# Nanobody variants against arsenate reductase

The target is arsenate reductase from Clostridiaceae.

Target sequence: MKKDQLTLYAYSRCSTCRKAMAWLDAHDIAYEVEEILDNPPTTTLFHHWLEAQGVALSSLYNSSGEKYRELRMKDRIPTLSLEEQVALLASHGKLVKRPLLTDGNEVLVGFKEPQWAQALLESHS

Starting nanobody, numbered sequentially along the chain: EVQLVESGGGLVQAGESLRLSCAASGSDYGFSEMGWYRQPPGKQREGVAAIESDGSTEYAESVKGRFAISKANAKNTVYLQMNSLRPEDTAVYYCKVRFMRADYWGQGTQVTVSS

Modelled complex:
Amino acid sequence: MKKDQLTLYAYSRCSTCRKAMAWLDAHDIAYEVEEILDNPPTTTLFHHWLEAQGVALSSLYNSSGEKYRELRMKDRIPTLSLEEQVALLASHGKLVKRPLLTDGNEVLVGFKEPQWAQALLESHS
Amino acid sequence: EVQLVESGGGLVQAGESLRLSCAASGSDYGFSEMGWYRQPPGKQREGVAAIESDGSTEYAESVKGRFAISKANAKNTVYLQMNSLRPEDTAVYYCKVRFMRADYWGQGTQVTVSS
């Protein structure tokens, strides 16, 4: 386990991203913001999340977004390798689902308050 | 909700082996850390072994060379192979997993090693 430094990959004009920031602030959770269009996650991070954490590759795409349609990703994905898809995600910030919240090891994909509460606030068994 | 189920405990003679399993259910997540803790009779809970998502492992000095932790990622399951068991290994063994800031604990499984 690494340090609890949290990074939020976000787009400033995304309403869901603003909701996520407000939620984090309301719970006094510290985080740094990266503009996802300028600084998307690296290929190394994407590979880690897919391979070690078991994140579904399909969940990492902003499938309702303009870039997804422009690149015809729906038709291309069945013919692309994992490495090719990761390369596209790492080079096209608009293609990536947002926000993403990571501690450098694990990631929460998209803002889902119950999911974020379970992962970031004190939990029990 | 995440639930952890330990199994594989029991009563054995010194020098024998046991394999503990801990299966996580109710979660689609992989975990950044999975591990085993134990609580000997009348003592505090102590760490035994841990395995991170990248496969790296750590062991308490008292079990190094005798115990081996491993995992099956596809099943969200962690194992503890316990060889050359000693009476001092007698304890309730607890599975723990971590996702982000959340720790999840199992109910525990009893391991008793008789001389």
């Amino acid at each position: 386990m690494k340090k609890d430094q949290l990074t939020l990959y976000a787009y400033s004009r995304c309403s869901t991203c603003r909701k996520a920031m407000a939620w984090l602030d309301a719970h006094d959770i510290a985080y740094e913001v990266e503009e996802i269009l300028d600084n998307p996650p690296t290929t190394t991070l994407f590979h880690h999340w897919l391979e070690a954490q078991g994140v579904a590759l399909s969940s990492l795409y902003n499938s309702s977004g303009e870039k997804y349609r422009e690149l015809r990703m729906k038709d291309r994905i069945p013919t692309l390798s994992l490495e090719e898809q990761v390369a596209l995600l790492a080079s096209h910030g608009k293609l990536v689902k947002r926000p993403l919240l990571t501690d450098g090891n694990e990631v929460l994909v998209g803002f889902k308050e119950p999911q974020w509460a379970q992962a970031l606030l004190e939990s029990h068994s | 909700e995440v639930q952890l189920v330990e199994s594989g405990g029991g009563l054995v003679q010194a020098g024998e082996s046991l394999r503990l399993s801990c299966a996580a259910s109710g979660s689609d997540y992989g975990f950044s850390e999975m591990g085993w803790y134990r609580q000997p009779p009348g003592k505090q809970r102590e760490g035994v072994a841990a395995i991170e998502s990248d496969g790296s492992t750590e062991y308490a000095e008292s079990v190094k060379g005798r115990f081996a932790i491993s995992k099956a990622n596809a099943k969200n399951t962690v194992y503890l192979q316990m060889n050359s068991l000693r009476p001092e290994d007698t304890a309730v063994y607890y599975c723990k997993v971590r996702f982000m800031r959340a720790d999840y604990w199992g109910q525990g499984t009893q391991v008793t090693v008789s001389s």

All structures and binding effects here are computed rather than measured, and may be mistaken.

## CDR3 and the neighboring loops

Are F99Y and R101L predicted to be deleterious to binding? In the starting design, our first parent, F99 rests against target Q53, E106, L108 and A119. R101 touches target L6 and L120 and hydrogen-bonds to the backbones of D4 and A119.

Result: Yes, severely. No reliable binding pose emerges, and either mutation could be responsible.

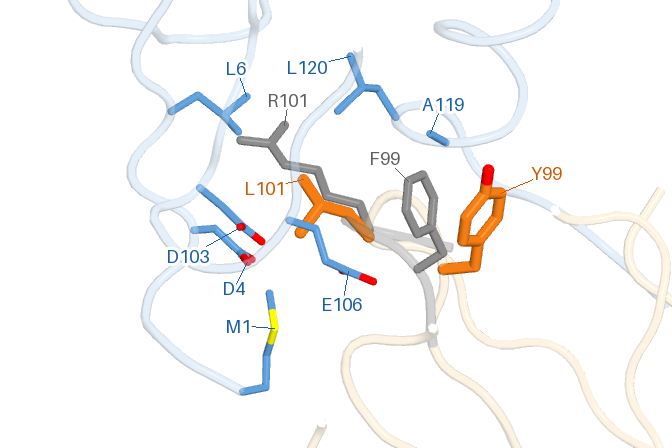
F99Y and R101L on the parent's pose near target E106, A119 and L120, with old side chains gray, new ones orange and target residues blue. The close-ups each come from a single predicted structure, whose polar contacts are dashed; only those that persist from model to model count as bonds in the text.

Good or bad for predicted binding: R101L alone, replacing that same arginine?

Result: Very bad, again with no dependable pose. Leucine is greasy like target L120, but probably lacks the reach and side-chain hydrogen bonding this site needs.

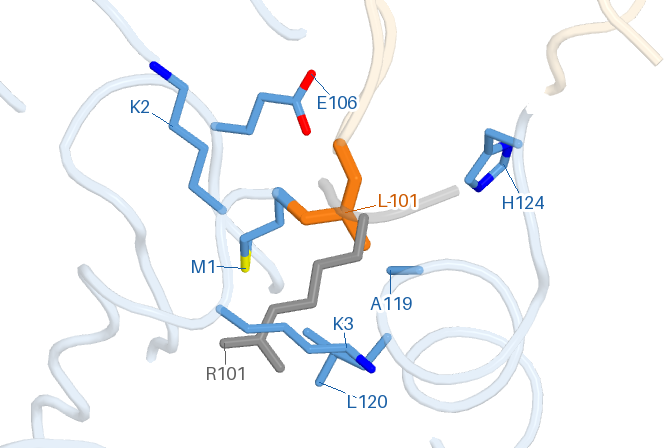
R101L near target A119 and L120.

How would predicted binding shift with G30N in CDR1? G30 shares a backbone hydrogen bond with target Q53.

Result: It is expected to strengthen, and this variant becomes the parent. N30 only grazes target Q53, while binder M100 gains target T102 and binder S32 loses some contact with E106. These changes do not clearly explain the gain.

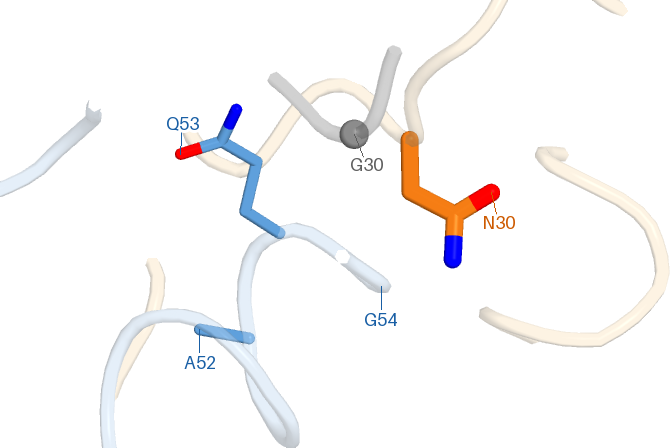
G30N beside target A52, Q53 and G54.

Is the S53N, M100F variant predicted to bind more tightly or more loosely than the parent? Binder S53 hydrogen-bonds to target N105, and M100 lies against target T102, D103, L108 and L120.

Result: More loosely, by prediction. F100 reaches further hydrophobic residues, including target L6 and V107, but N53 trades N105 for target Q53, and binder F99 loses Q53 and E106. The rearrangement may cost more than the ring gains.

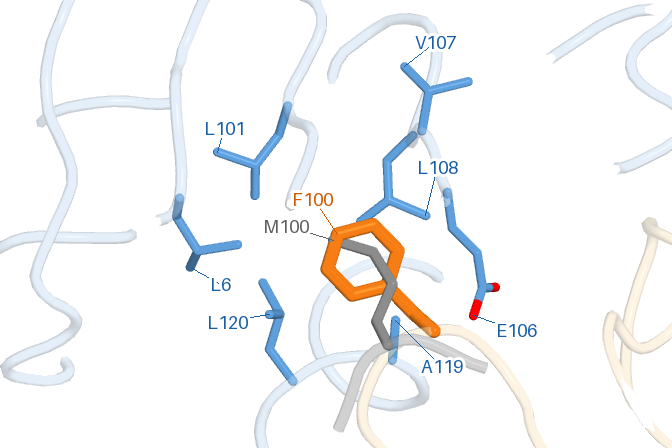
M100F among target L6, V107, L108 and L120.

Are F99G, R101M and D103N together expected to harm binding? F99 covers target L108 and A119, R101 meets A119 and L120, and binder D103 brushes target H124.

Result: Yes, greatly, and the model finds no convincing pose. Losing the ring or the arginine is a likelier cause than changing the peripheral aspartate.

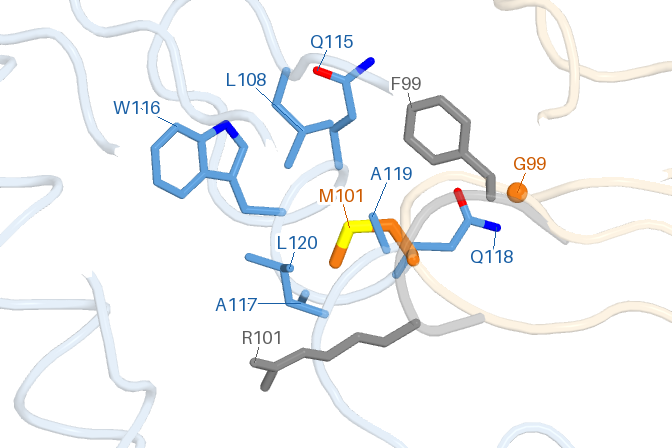
F99G and R101M on the parent's pose near target L108, A119 and L120.

Good or bad for predicted binding: S32R, M100F and A102V? S32 hydrogen-bonds to target E106, M100 sits by L108 and L120, and A102 touches A119 and H124.

Result: Good, and all three carry forward. The pose shifts, and R32 forms a salt bridge with target D103, despite the like charge of nearby K3. F100 nestles among target L6, L101, V107, L108, A119 and L120, while V102 meets A119, L120 and E122. Charge pairing and fuller hydrophobic burial may both contribute.

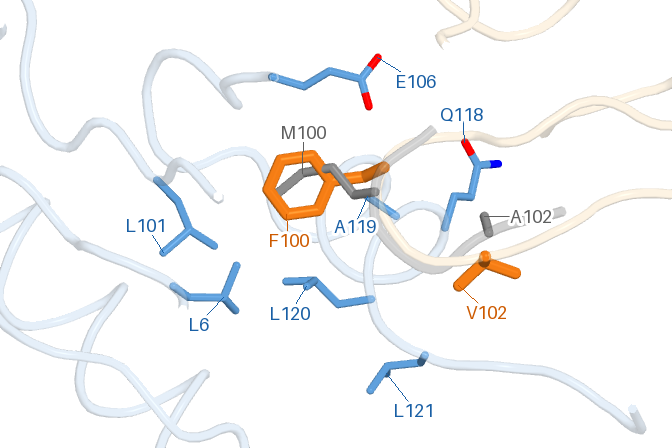
M100F and A102V near target L6, L101, A119 and L120.

How would modelled binding shift with the reversal F100M? F100 occupies the hydrophobic patch around target L6, V107 and L120.

Result: It is predicted to weaken sharply, with no trustworthy pose. Methionine served in earlier parents, but this one seems to depend on the broad, rigid ring.

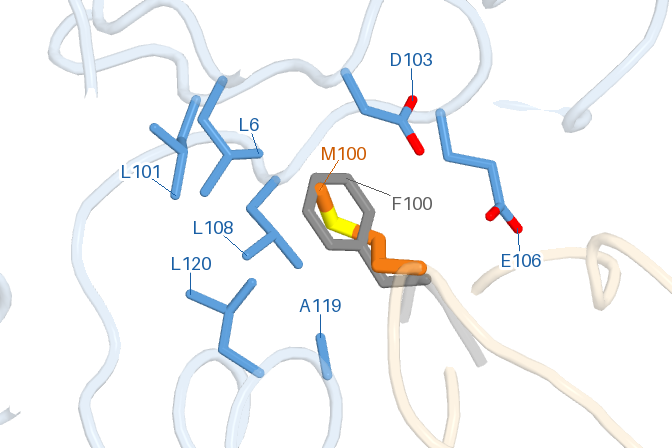
F100M near target L6, L108 and L120.

## CDR1, CDR2 and the edges of CDR3

Is the Y29G variant expected to bind more tightly or more loosely than the parent? Y29 leans on target Q53 and V55.

Result: More loosely, the model suggests. G29 makes no lasting contact, and binder N30 loses target Q53, although binder G26 gains a hydrogen bond to Q118. A side chain here probably helps hold CDR1 in place.

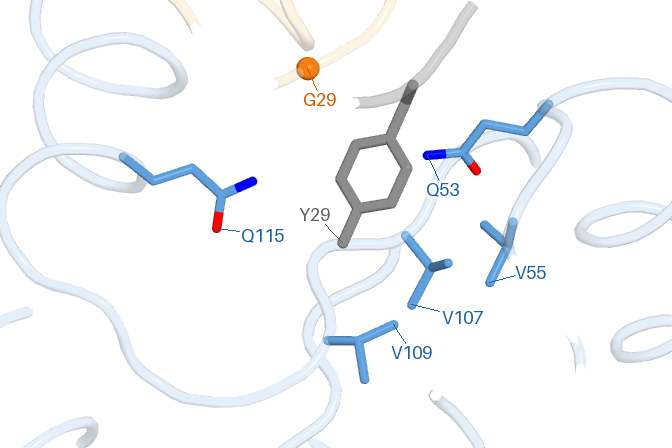
Y29G near target Q53 and V55.

Are R32L and R101N predicted to be deleterious? R32 pairs with target D103 and touches N105 and E106, while R101 contacts D4, L6, A119 and L120.

Result: Yes, strongly, and no credible pose remains. Both positive charges disappear beside an acidic surface, and asparagine is probably too short to stand in for R101.

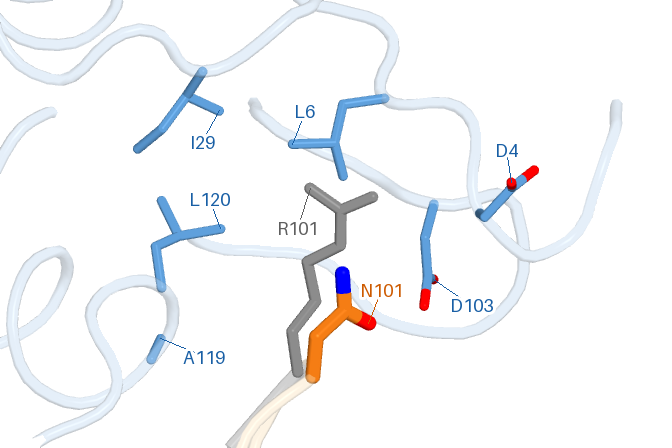
R101N on the parent's pose near target D4, L6 and L120.

Good or bad for predicted binding: S53N alone? Binder S53 now just skims target A52.

Result: Neither, so the parent stays. N53 settles against A52, binder F99 gains target L108, and F100 adds a backbone hydrogen bond to E106, with no evident net benefit.

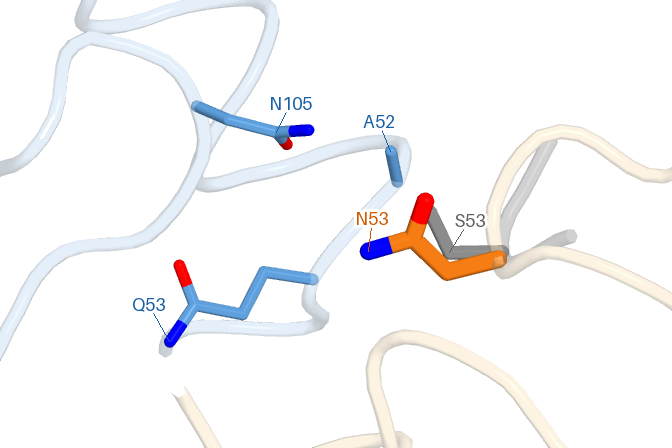
S53N near target A52, Q53 and N105.

How would computed binding shift with S53N and D103N together? Binder S53 is at the margin of target A52, and binder D103 has no stable target contact.

Result: It is expected to strengthen, making this the parent. N53 touches A52 and hydrogen-bonds to target N105, although binder R101 loses D4 and L6. Since S53N alone was neutral, D103N appears to matter, alone or in partnership. N103 makes no steady contact either, so the benefit may come from shedding negative charge near an acidic site.

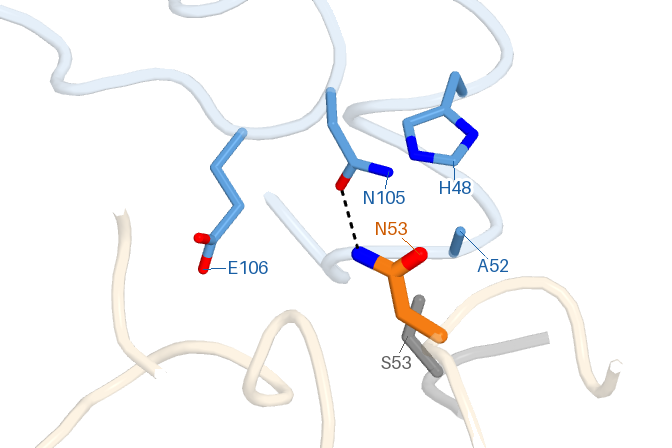
S53N near target A52, N105 and E106.

Is the F99S, F100N, Y104V variant predicted to bind more tightly or more loosely? F99 lies against target L108, Q115, Q118 and A119, F100 fills the hydrophobic patch, and Y104 hydrogen-bonds to the Q118 backbone.

Result: Far more loosely, by prediction, with no settled pose. Removing these rings probably strips away much of the buried surface, though their separate shares are unknown.

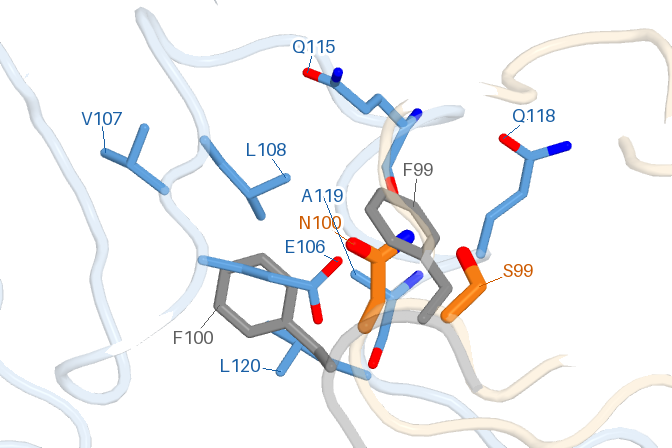
F99S and F100N on the parent's pose near target L108, A119 and L120.

Are N53H and D54Y expected to harm binding? Binder N53 touches target A52 and hydrogen-bonds to N105, while D54 only brushes A52.

Result: Yes. H53 meets target A52, Q53 and E106, and Y54 hydrogen-bonds to H48. However, the N105 bond goes, as does binder R32's backbone bond to E106. The larger rings may disturb this polar network.

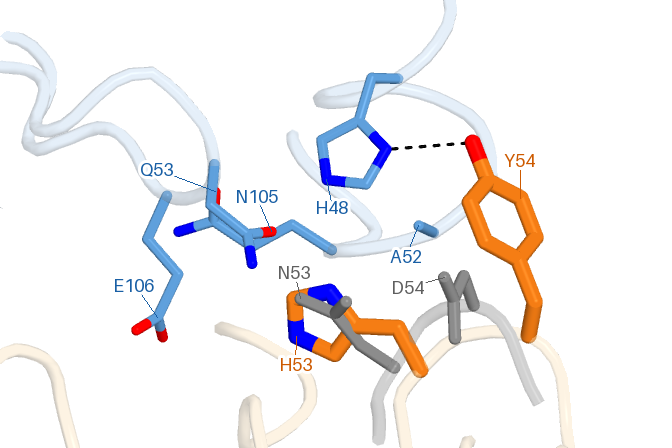
N53H and D54Y near target H48, A52 and N105.

## The hydrophobic patch and its rim

Good or bad for predicted binding: R32S with F100M? R32 now forms salt bridges with target D4 and D103, and F100 spans the patch from L6 to L120.

Result: Very bad. S32 hydrogen-bonds to target E106 but cannot form salt bridges, and M100 no longer reaches L6, V107 or L120. Poorer filling of the patch fits the earlier F100M outcome, so the cost of R32S itself is uncertain.

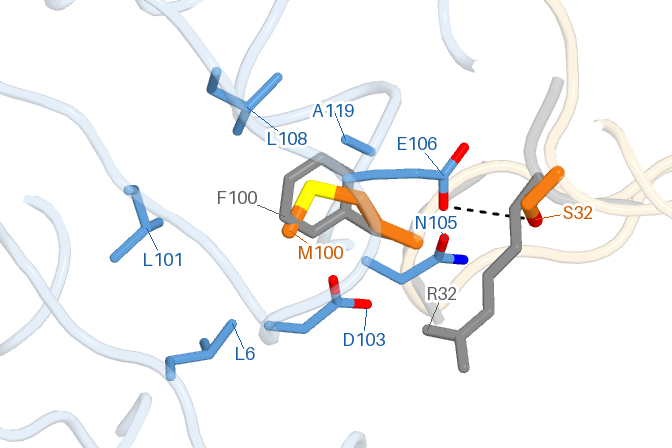
R32S and F100M near target L6, D103, E106 and L108.

How would modelled binding shift with F99M and R101L? F99 covers target L108 and A119, and R101 hydrogen-bonds to the backbones of A119 and L120.

Result: It is predicted to weaken drastically, leaving no reliable pose. R101L was very damaging alone, so this says little about methionine at 99.

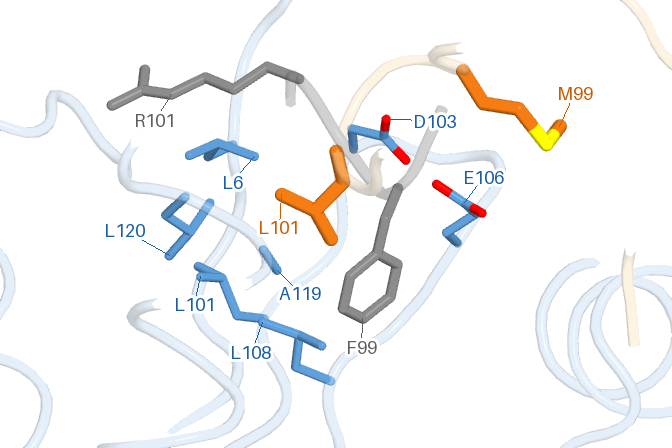
F99M and R101L near target L108, A119 and L120.

Is the Y29F, R101L variant expected to bind more tightly or more loosely? Y29 rests on target Q53 and V55, and R101 grips A119 and L120.

Result: Much more loosely, the model suggests, and it cannot place the binder with confidence. The missing arginine probably masks any effect of removing the tyrosine hydroxyl.

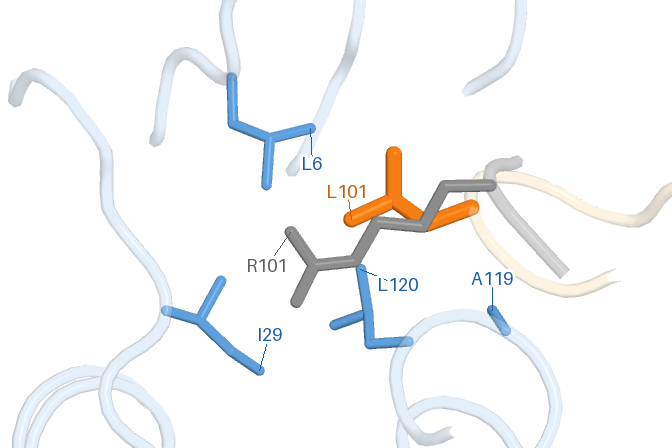
R101L near target L6, A119 and L120.

Are N53Q and F99E predicted to be deleterious? Binder N53 bonds to target N105, and F99 sits against L108, Q115, Q118 and A119.

Result: Yes, severely, with no convincing pose. Placing a negative charge against leucine and alanine is the likelier cause, though the longer amide at 53 may contribute.

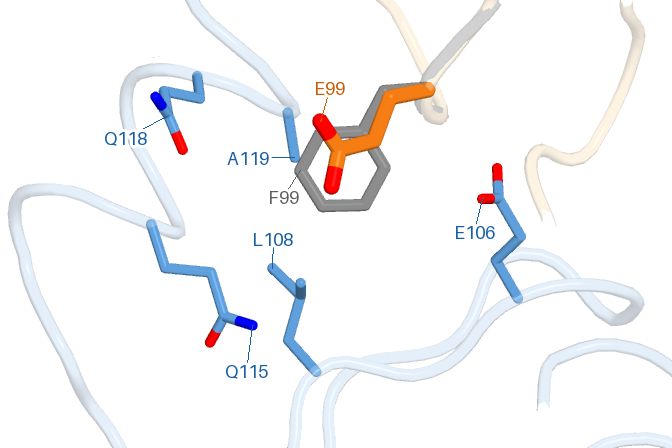
F99E on the parent's pose near target L108, Q115 and A119.

Good or bad for predicted binding: Y29Q with D54E? Y29 contacts target Q53 and V55, while D54 grazes A52.

Result: Neither, and the parent stays. Q29 hydrogen-bonds to target Q53 and still touches V55, and E54 reaches H48. Position 29 seems not to require a ring, provided its side chain reaches the target.

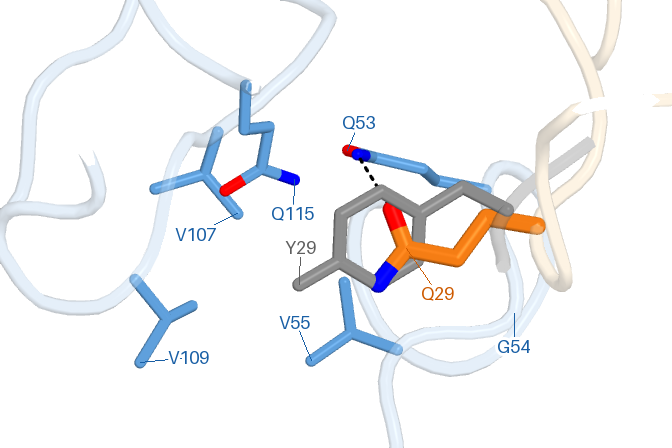
Y29Q near target Q53 and V55.

## What this target wants from a binder

The best design carries G30N, S32R, S53N, M100F, A102V and D103N. It is predicted to bind far better than the start, with a confidently modelled interface.

Final sequence: EVQLVESGGGLVQAGESLRLSCAASGSDYNFREMGWYRQPPGKQREGVAAIENDGSTEYAESVKGRFAISKANAKNTVYLQMNSLRPEDTAVYYCKVRFFRVNYWGQGTQVTVSS

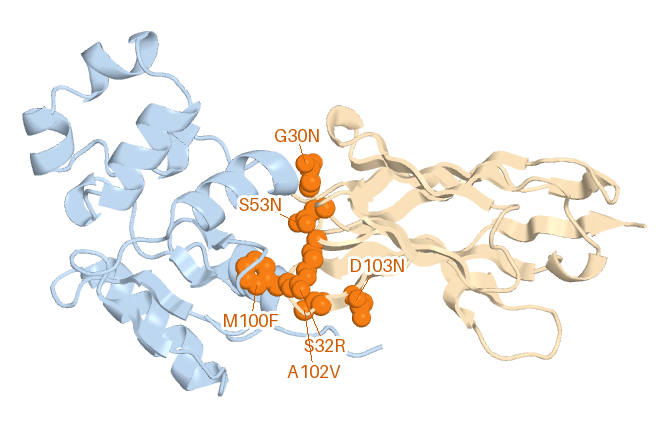
The final complex, with the target pale blue, the binder pale orange and side chains that differ from the start as orange spheres.

The predictions favor an interface centered on CDR3. Binder position 100 wants phenylalanine to fill the patch formed by target L6, V107, L108, A119 and L120. Position 101 wants arginine, long enough to lie along L120 and hydrogen-bond to the target backbone. F99 and V102 extend the hydrophobic contact, though neither was tested alone.

Around this core, the predictions favor positive or neutral polar groups. Binder R32 and R98 form salt bridges with target D4, R32 also pairs with target D103, and binder position 103 does better as asparagine when paired with N53. Asparagines at 30 and 53 supply hydrogen bonds to target A52, Q53 and N105, and position 29 needs enough length to reach Q53 and V55.

The changes to avoid, by these predictions, are replacing R101, shrinking F100 once the loops have settled around it, and putting glycine at 29. Small or charged residues at 99 and paired rings at 53 and 54 also fared poorly, though only in combinations.